The starting design is a 92-residue minibinder modelled against 5-formyltetrahydrofolate cyclo-ligase from Pseudomonadota.

Starting binder: GGVRIPYGDGGSIIVVPNPDEENDKLMEILYYASEEILKELDEEEIKKIVLPVLKRLVKIDDPERIKILSYEIDENDPNILDVVVELKEEEQ

Target: MVPSTSPFSEKISARKEARARRKSLAHAGFASAIARHAEGLQLRKDMIVGAYHALPDEADPAALLARLVELGCHIAFPRVAAKHQPLDYHRVPDGEVLVPGAFGIHEPLAHWPRVTPGLLLVPLLAFDPAGHRLGYGGGFYDRTLEKLDVPAIGIAYAGQEVASLPHEAHDRTLDMILTEQGLRHFR

The two are predicted to dock like this:
Amino acid sequence: MVPSTSPFSEKISARKEARARRKSLAHAGFASAIARHAEGLQLRKDMIVGAYHALPDEADPAALLARLVELGCHIAFPRVAAKHQPLDYHRVPDGEVLVPGAFGIHEPLAHWPRVTPGLLLVPLLAFDPAGHRLGYGGGFYDRTLEKLDVPAIGIAYAGQEVASLPHEAHDRTLDMILTEQGLRHFR
Amino acid sequence: GGVRIPYGDGGSIIVVPNPDEENDKLMEILYYASEEILKELDEEEIKKIVLPVLKRLVKIDDPERIKILSYEIDENDPNILDVVVELKEEEQ
């Protein structure tokens, strides 16, 4: 049994509370609401957009992704290389399809074309008005953002905003946040 | 955040929230599956589910190095099993 007052236990409790809050905010119409803002994301023809497959309790970008493809973008998905490494991104090869499972999202195969996104869509548990997002010790997205230096767009329910998040001076903030209330720039 | 690794025939997924960088012995793992599946799991089955993820992320092949400290279905979501594992030192 993990002690209930340890720093590790406190991190688990914080994540659980953030997941519960996010789940309570889920609603019909979110997907279409954010898809309407696709053109505001500073897109280029043939731009590679680094996306994610939403878990059931995450803000789901699927309708936005479909719109981005219509606008001429290509979609890539992350694959974990190892602990403490940035995410690798792979595009779906011609003739292959990523199909959502009941709870699962297919991770791209290691041999699928590895690509460098020009823009990242980032899932999160919480964000603040300064563009910080909830991170527990420099996770995979933090390393990826540091390495790629491309626009980072958080995807969230509006109610995931909190007044302030702890952060370090070198942490990379989001460039924008997209919620059902629209697109907001942090810089 | 965290990482998302498909498990099984596409009806399940394992999420490792950002691993604790200051404590390499403890990890939280979230296992998303149907409520019916989660209700039936015992500790040995859970160990089999998490071992491939731990092999990939922290290079542990030996199931004897994995101790399940706790597992519980999330009180707010019956499709999430929240697992805490301890990674044991190799035996001499």

All structures and effects described here are computed predictions, and real binding may differ.

The binder lays its strands across the target, with R4, I13, V15 and Y32 gathered around target L55. Its acidic residues D20, E28, D74, E75, D77 and D82 pair with a helical stretch of the target bearing K11, R15, K16, R19 and K23. Binder R56, L57 and V58, in the second helix, meet the target loop containing V80 and K83. Each round makes one substitution in the parent sequence, meaning the best design so far.

Could P52→N boost the binder's affinity for the target? Yes, it is predicted to. Position 52, in the second helix, has no stable contact with the target as either residue. Elsewhere, binder I13 gains packing against target I105, binder V15 against target Y136, and binder P17 forms a backbone hydrogen bond with target G137. Proline tends to strain a helix, so removing it may help indirectly. N52 joins the parent sequence.

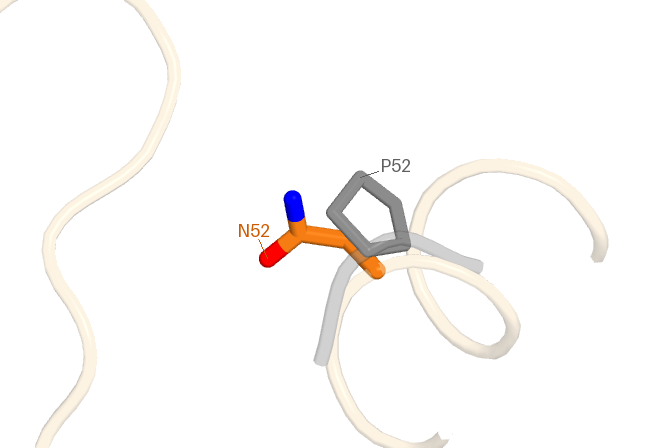
P52→N, with the old side chain gray and the new one orange; target residues, blue in close-ups, are too distant to appear here. In every panel, a dashed line is a polar contact in that particular model; the discussion ignores those that don't recur across predictions.

If V50→L were the only difference from the parent sequence, would binding remain the same? No, it is predicted to fall sharply. Binder V50, also in the second helix, makes no lasting target contact, and the leucine variant cannot be placed reliably on the target. The contacts offer no explanation, though a larger side chain might upset the binder's own packing.

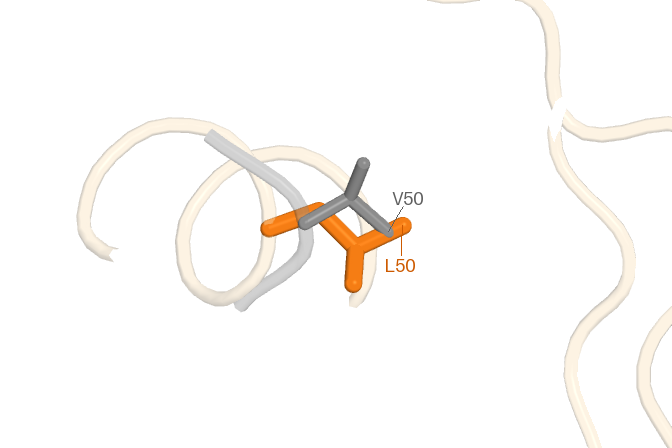
V50→L, with the variant laid onto the earlier design's pose and no target residue near enough to draw.

Is L57→Y likely to make the binder stickier? No, it is predicted to be less sticky. Binder L57 rests against target V80 and shares a backbone hydrogen bond with target K83. Tyrosine keeps the first contact but loses the second, and contacts along the binder's second strand rearrange. The bulkier ring may push the backbone out of bonding position.

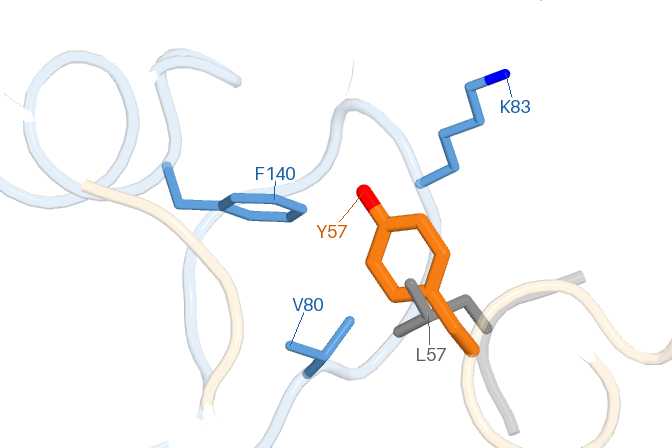
L57→Y near target V80, K83 and F140, with the old binder laid onto the new pose.

Is the binder improved by R4→V? It appears not; predicted binding hardly changes. In the first strand, binder R4 forms a salt bridge with target E58, hydrogen-bonds to the backbone of target H53 and leans on target L55. Valine only grazes target E107. New contacts may compensate, including a hydrogen bond from the backbone of binder G1 to target E58.

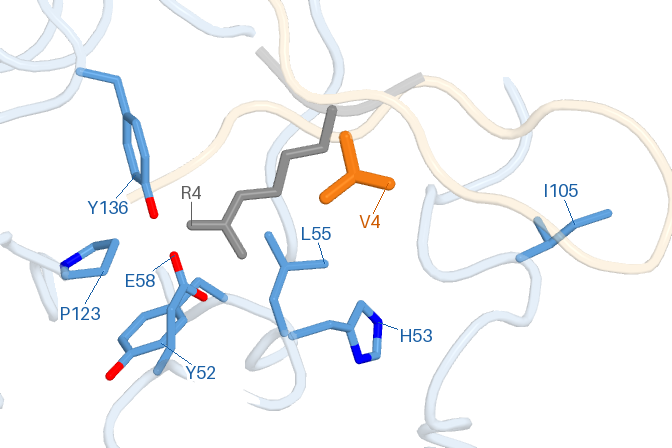
R4→V among target residues including H53, L55 and E58.

Could I13→L strengthen binding? No, binding is expected to stay level. Binder I13, in the second strand, sits against target I105, whereas leucine finds no consistent partner. The bond between binder P17 and target G137 also goes, while binder L30 picks up target Y136. Two contacts gained in the first round thus seem replaceable.

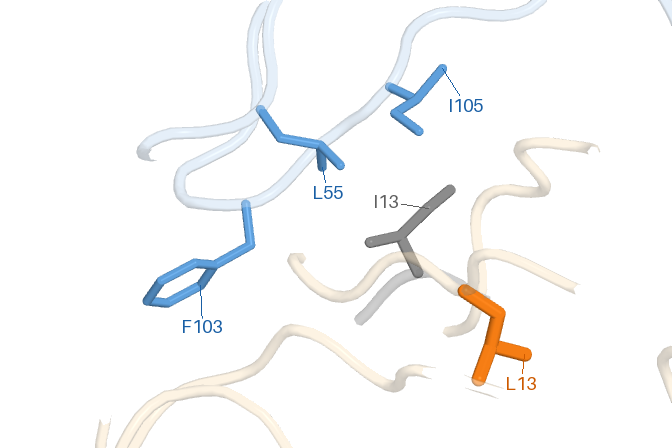
I13→L beside target L55, F103 and I105.

With D24→T as the only change, would binding remain the same? Yes, according to the prediction. Binder D24 reaches from a loop to form a salt bridge with target K83, and neutral threonine loses it without a replacement. Charge pairs on flexible loops often contribute little, because water competes for both partners, and that may apply here.

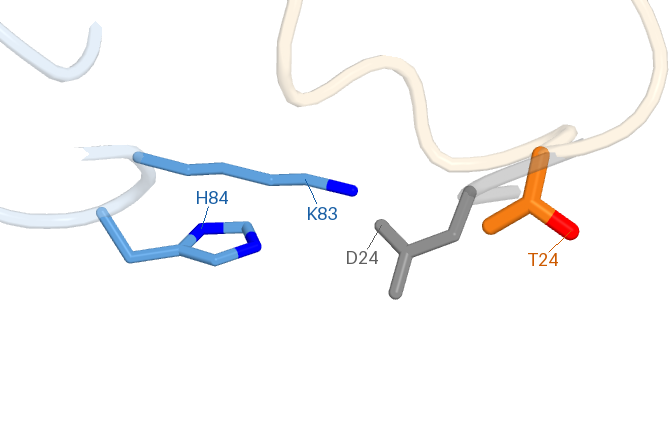
D24→T beside target K83 and H84.

Is R56→V likely to tighten the binder's hold? No, the modelled hold is weaker. Binder R56 forms a salt bridge with target E107 and a hydrogen bond to the backbone of target V80, despite lying near the positive target R79. Valine trades these for nonpolar contact with target I105. The polar bonds seem to be worth more than relief from the repulsion.

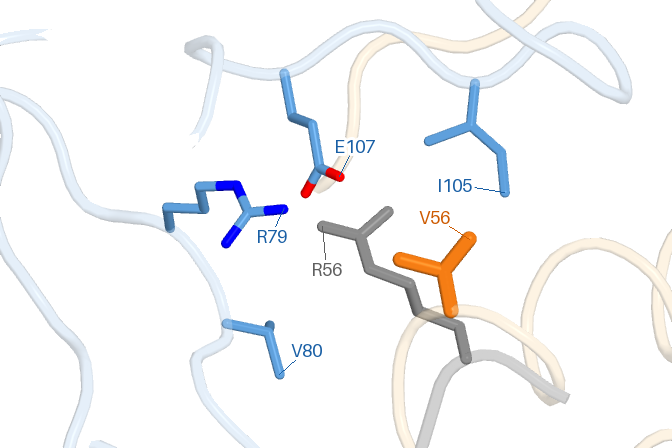
R56→V with target R79, V80, I105 and E107.

Is the binder improved by R56→Q? It appears not; predicted binding worsens. Glutamine is polar and longer than valine, yet it keeps neither of arginine's bonds and makes no stable target contact. Together, the two rounds suggest that this position benefits from arginine's reach and positive charge, and that polarity alone is not enough.

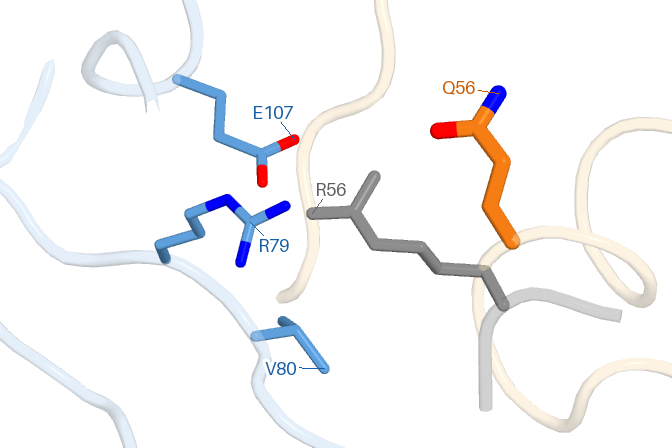
R56→Q with target R79, V80 and E107.

Could N18→Q raise affinity? No, it is expected to lower it. Binder N18, in the second strand, lies against target G138. Glutamine, one methylene longer, meets target F8 and R15 instead, and packing along the strand passes from binder I13 and V15 to I14 and V16. The shorter amide may suit the target's glycine-rich loop better. A similar strand rearrangement accompanies the neutral R4→V, so that alone is an unlikely cause.

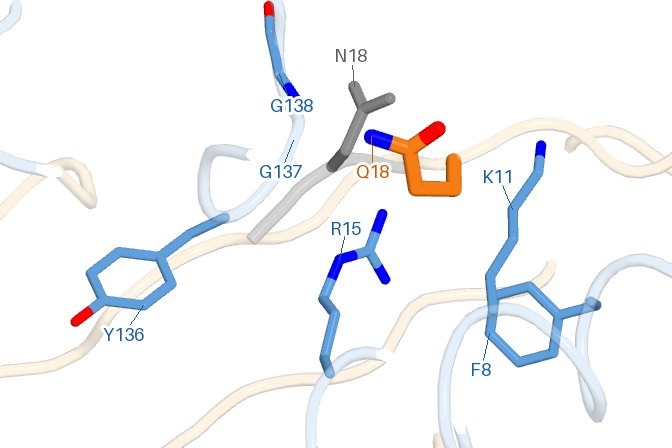
N18→Q near target F8, R15 and G138, with the old binder laid onto the new pose.

If G2→D were the sole difference, would binding hold steady? Yes, the computed result is about the same. Binder G2, near the chain's start, only brushes target L87, Y136 and G137. Aspartate settles against target Y136 and hydrogen-bonds to its backbone, but the bond between binder P17 and target G137 disappears. Gain and loss may cancel.

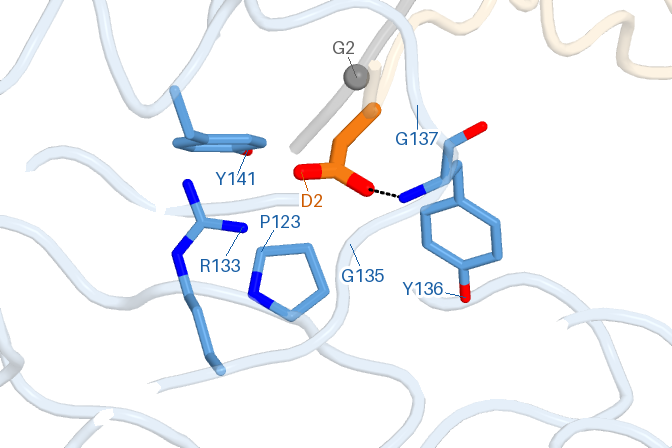
G2→D among target residues including R133, Y136 and G137.

Is N76→D likely to make the binder stickier? No, the prediction is for weaker binding. Both versions of this binder loop residue touch target A20 and use their backbone to hydrogen-bond with target K23, so the contacts do not explain the decline. One possibility is that another negative charge among binder D74, E75 and D77 unsettles the loop.

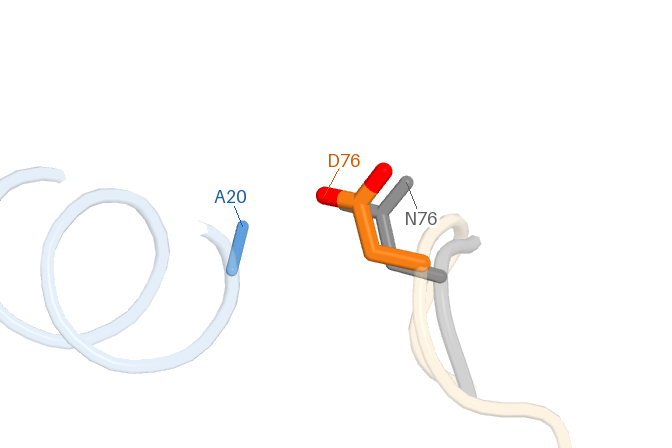
N76→D beside target A20.

Does L57→W improve the binder? Apparently not; modelled binding worsens. Tryptophan lies against target K83 and F140, but gives up leucine's contact with target V80 and its backbone hydrogen bond to target K83. Both aromatic replacements lose that bond, which suggests that leucine's smaller size lets the two backbones meet.

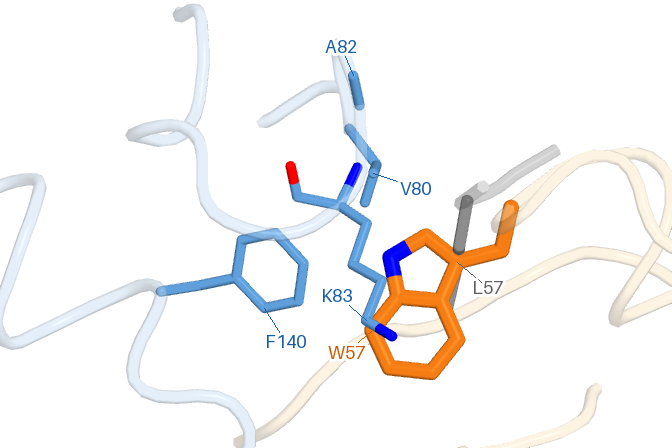
L57→W near target V80, K83 and F140, with the old binder laid onto the new pose.

Could D82→E boost binding? No, predicted binding stays level. Binder D82, in the fifth strand, forms a salt bridge with target R19, and the longer glutamate pairs with target K16 instead. These basic residues are about one helical turn apart, so an acid of either length can apparently find a partner.

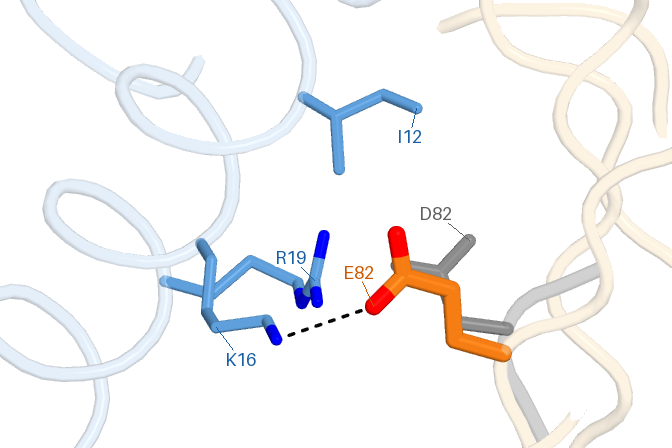
D82→E with target I12, K16 and R19.

Would binding remain the same with E28→V alone? No, a large decrease is predicted. Binder E28, in the third strand, rests on target I12 and forms a salt bridge with target R15. The valine variant has no dependable placement, so its contacts cannot be read. Valine cannot supply the charge pair, which may be an anchor for the whole sheet.

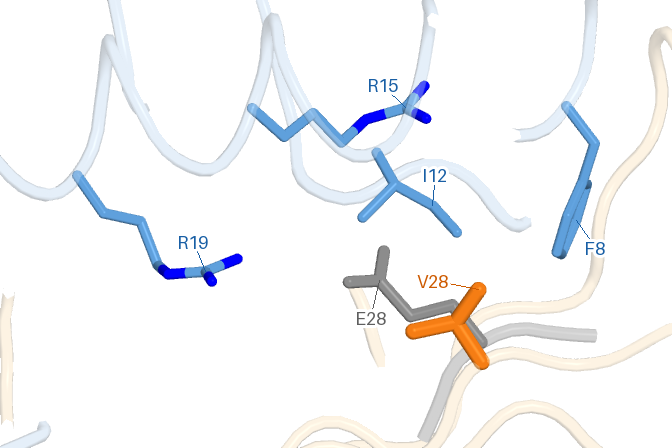
E28→V with target F8, I12, R15 and R19.

Is L69→I likely to give a firmer grip? No, the expected grip is unchanged. Binder L69, in the fourth strand, touches target V2, and isoleucine loses that contact. The salt bridge from binder D24 to target K83 also goes, while binder L30 gains target Y136. This contact at the tip of the target chain seems dispensable.

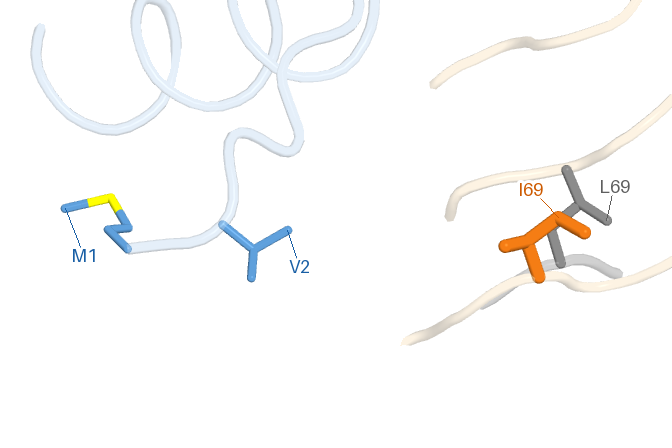
L69→I beside target M1 and V2.

Is the binder improved by D24→E? It appears not; computed binding stays much the same. Glutamate keeps the charge but only skims target K83, without aspartate's salt bridge. As with threonine, the result suggests that the binder depends little on that pairing.

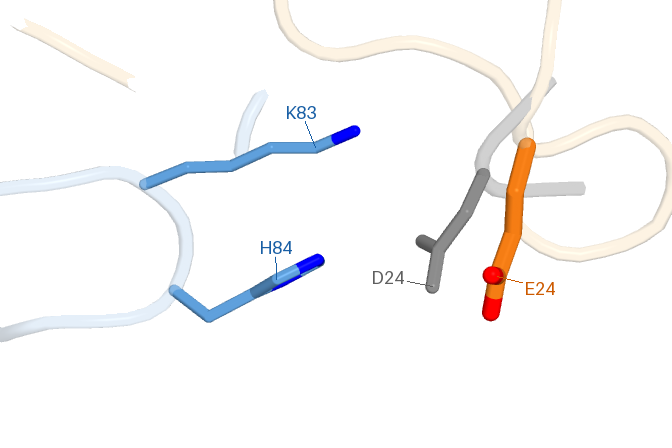
D24→E beside target K83 and H84.

Could Y31→F boost affinity? Yes, a large gain is predicted. The substitution removes a hydroxyl group from a third-strand residue that has no stable target contact before or after, yet the binder shifts on the target. Binder G1 and P19 gain backbone hydrogen bonds with target H53 and G138 respectively, and binder V16 meets target L55. Binder V3 leaves target V80 and F140, and binder R4 loses its bond to target H53. Phenylalanine may pack better within the binder and so favor this seating, although the contacts do not establish the cause. F31 is carried forward.

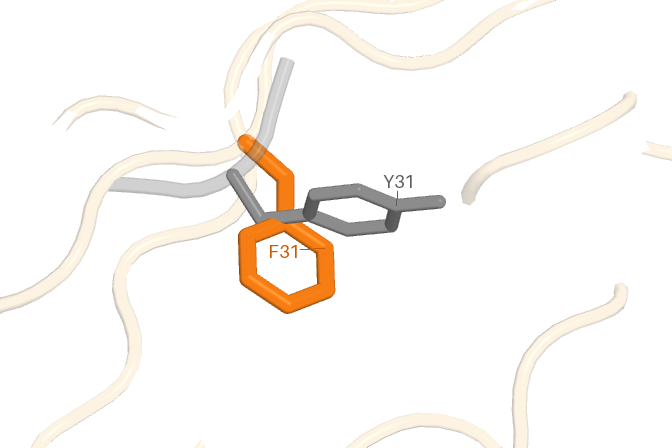
Y31→F, with no target residue near enough to draw.

The best design combines P52→N and Y31→F. Its interface is confidently modelled, and it is predicted to bind far better than the starting design.

Final binder: GGVRIPYGDGGSIIVVPNPDEENDKLMEILFYASEEILKELDEEEIKKIVLNVLKRLVKIDDPERIKILSYEIDENDPNILDVVVELKEEEQ

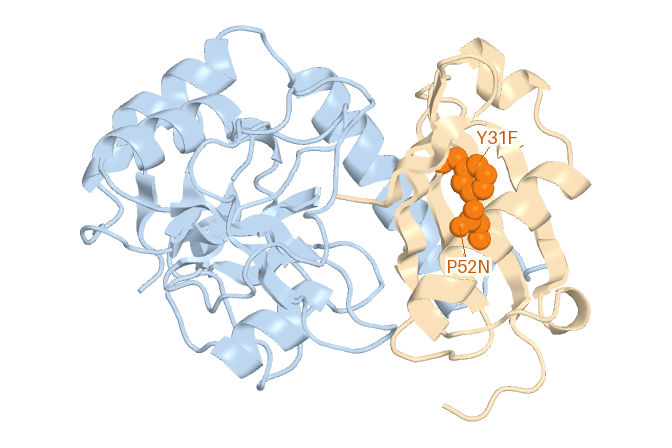
The final complex, with the target pale blue, the binder pale orange and the side chains from P52→N and Y31→F as orange spheres.

The predictions favor a binder that presents acidic side chains to the target's basic helical face. Binder E28 opposite target R15 has the strongest support, while position 82 accepts either acid. In the final model, binder D20 and E22 also pair with target K11, and binder D74, E75 and D77 with target R19, K16 and K23 respectively. Nonpolar packing comes from binder L26 and V84 on target F8, and binder V16 and Y32 on target L55, though no round tests these additional contacts directly.

In the binder's second helix, the predictions favor a long, positive arginine at 56 to reach target E107, and leucine at 57 to fit against target V80 while bonding to the backbone of target K83. They disfavor aromatic bulk at 57, valine at 28, glutamine at 18, an extra acid at 76 and leucine at 50. Binder positions 2, 4, 13, 24 and 69 tolerate the substitutions tried. Both predicted gains, asparagine at 52 and phenylalanine at 31, lie away from direct contact, so the residues that may shape and seat the binder deserve as much attention as those touching the target.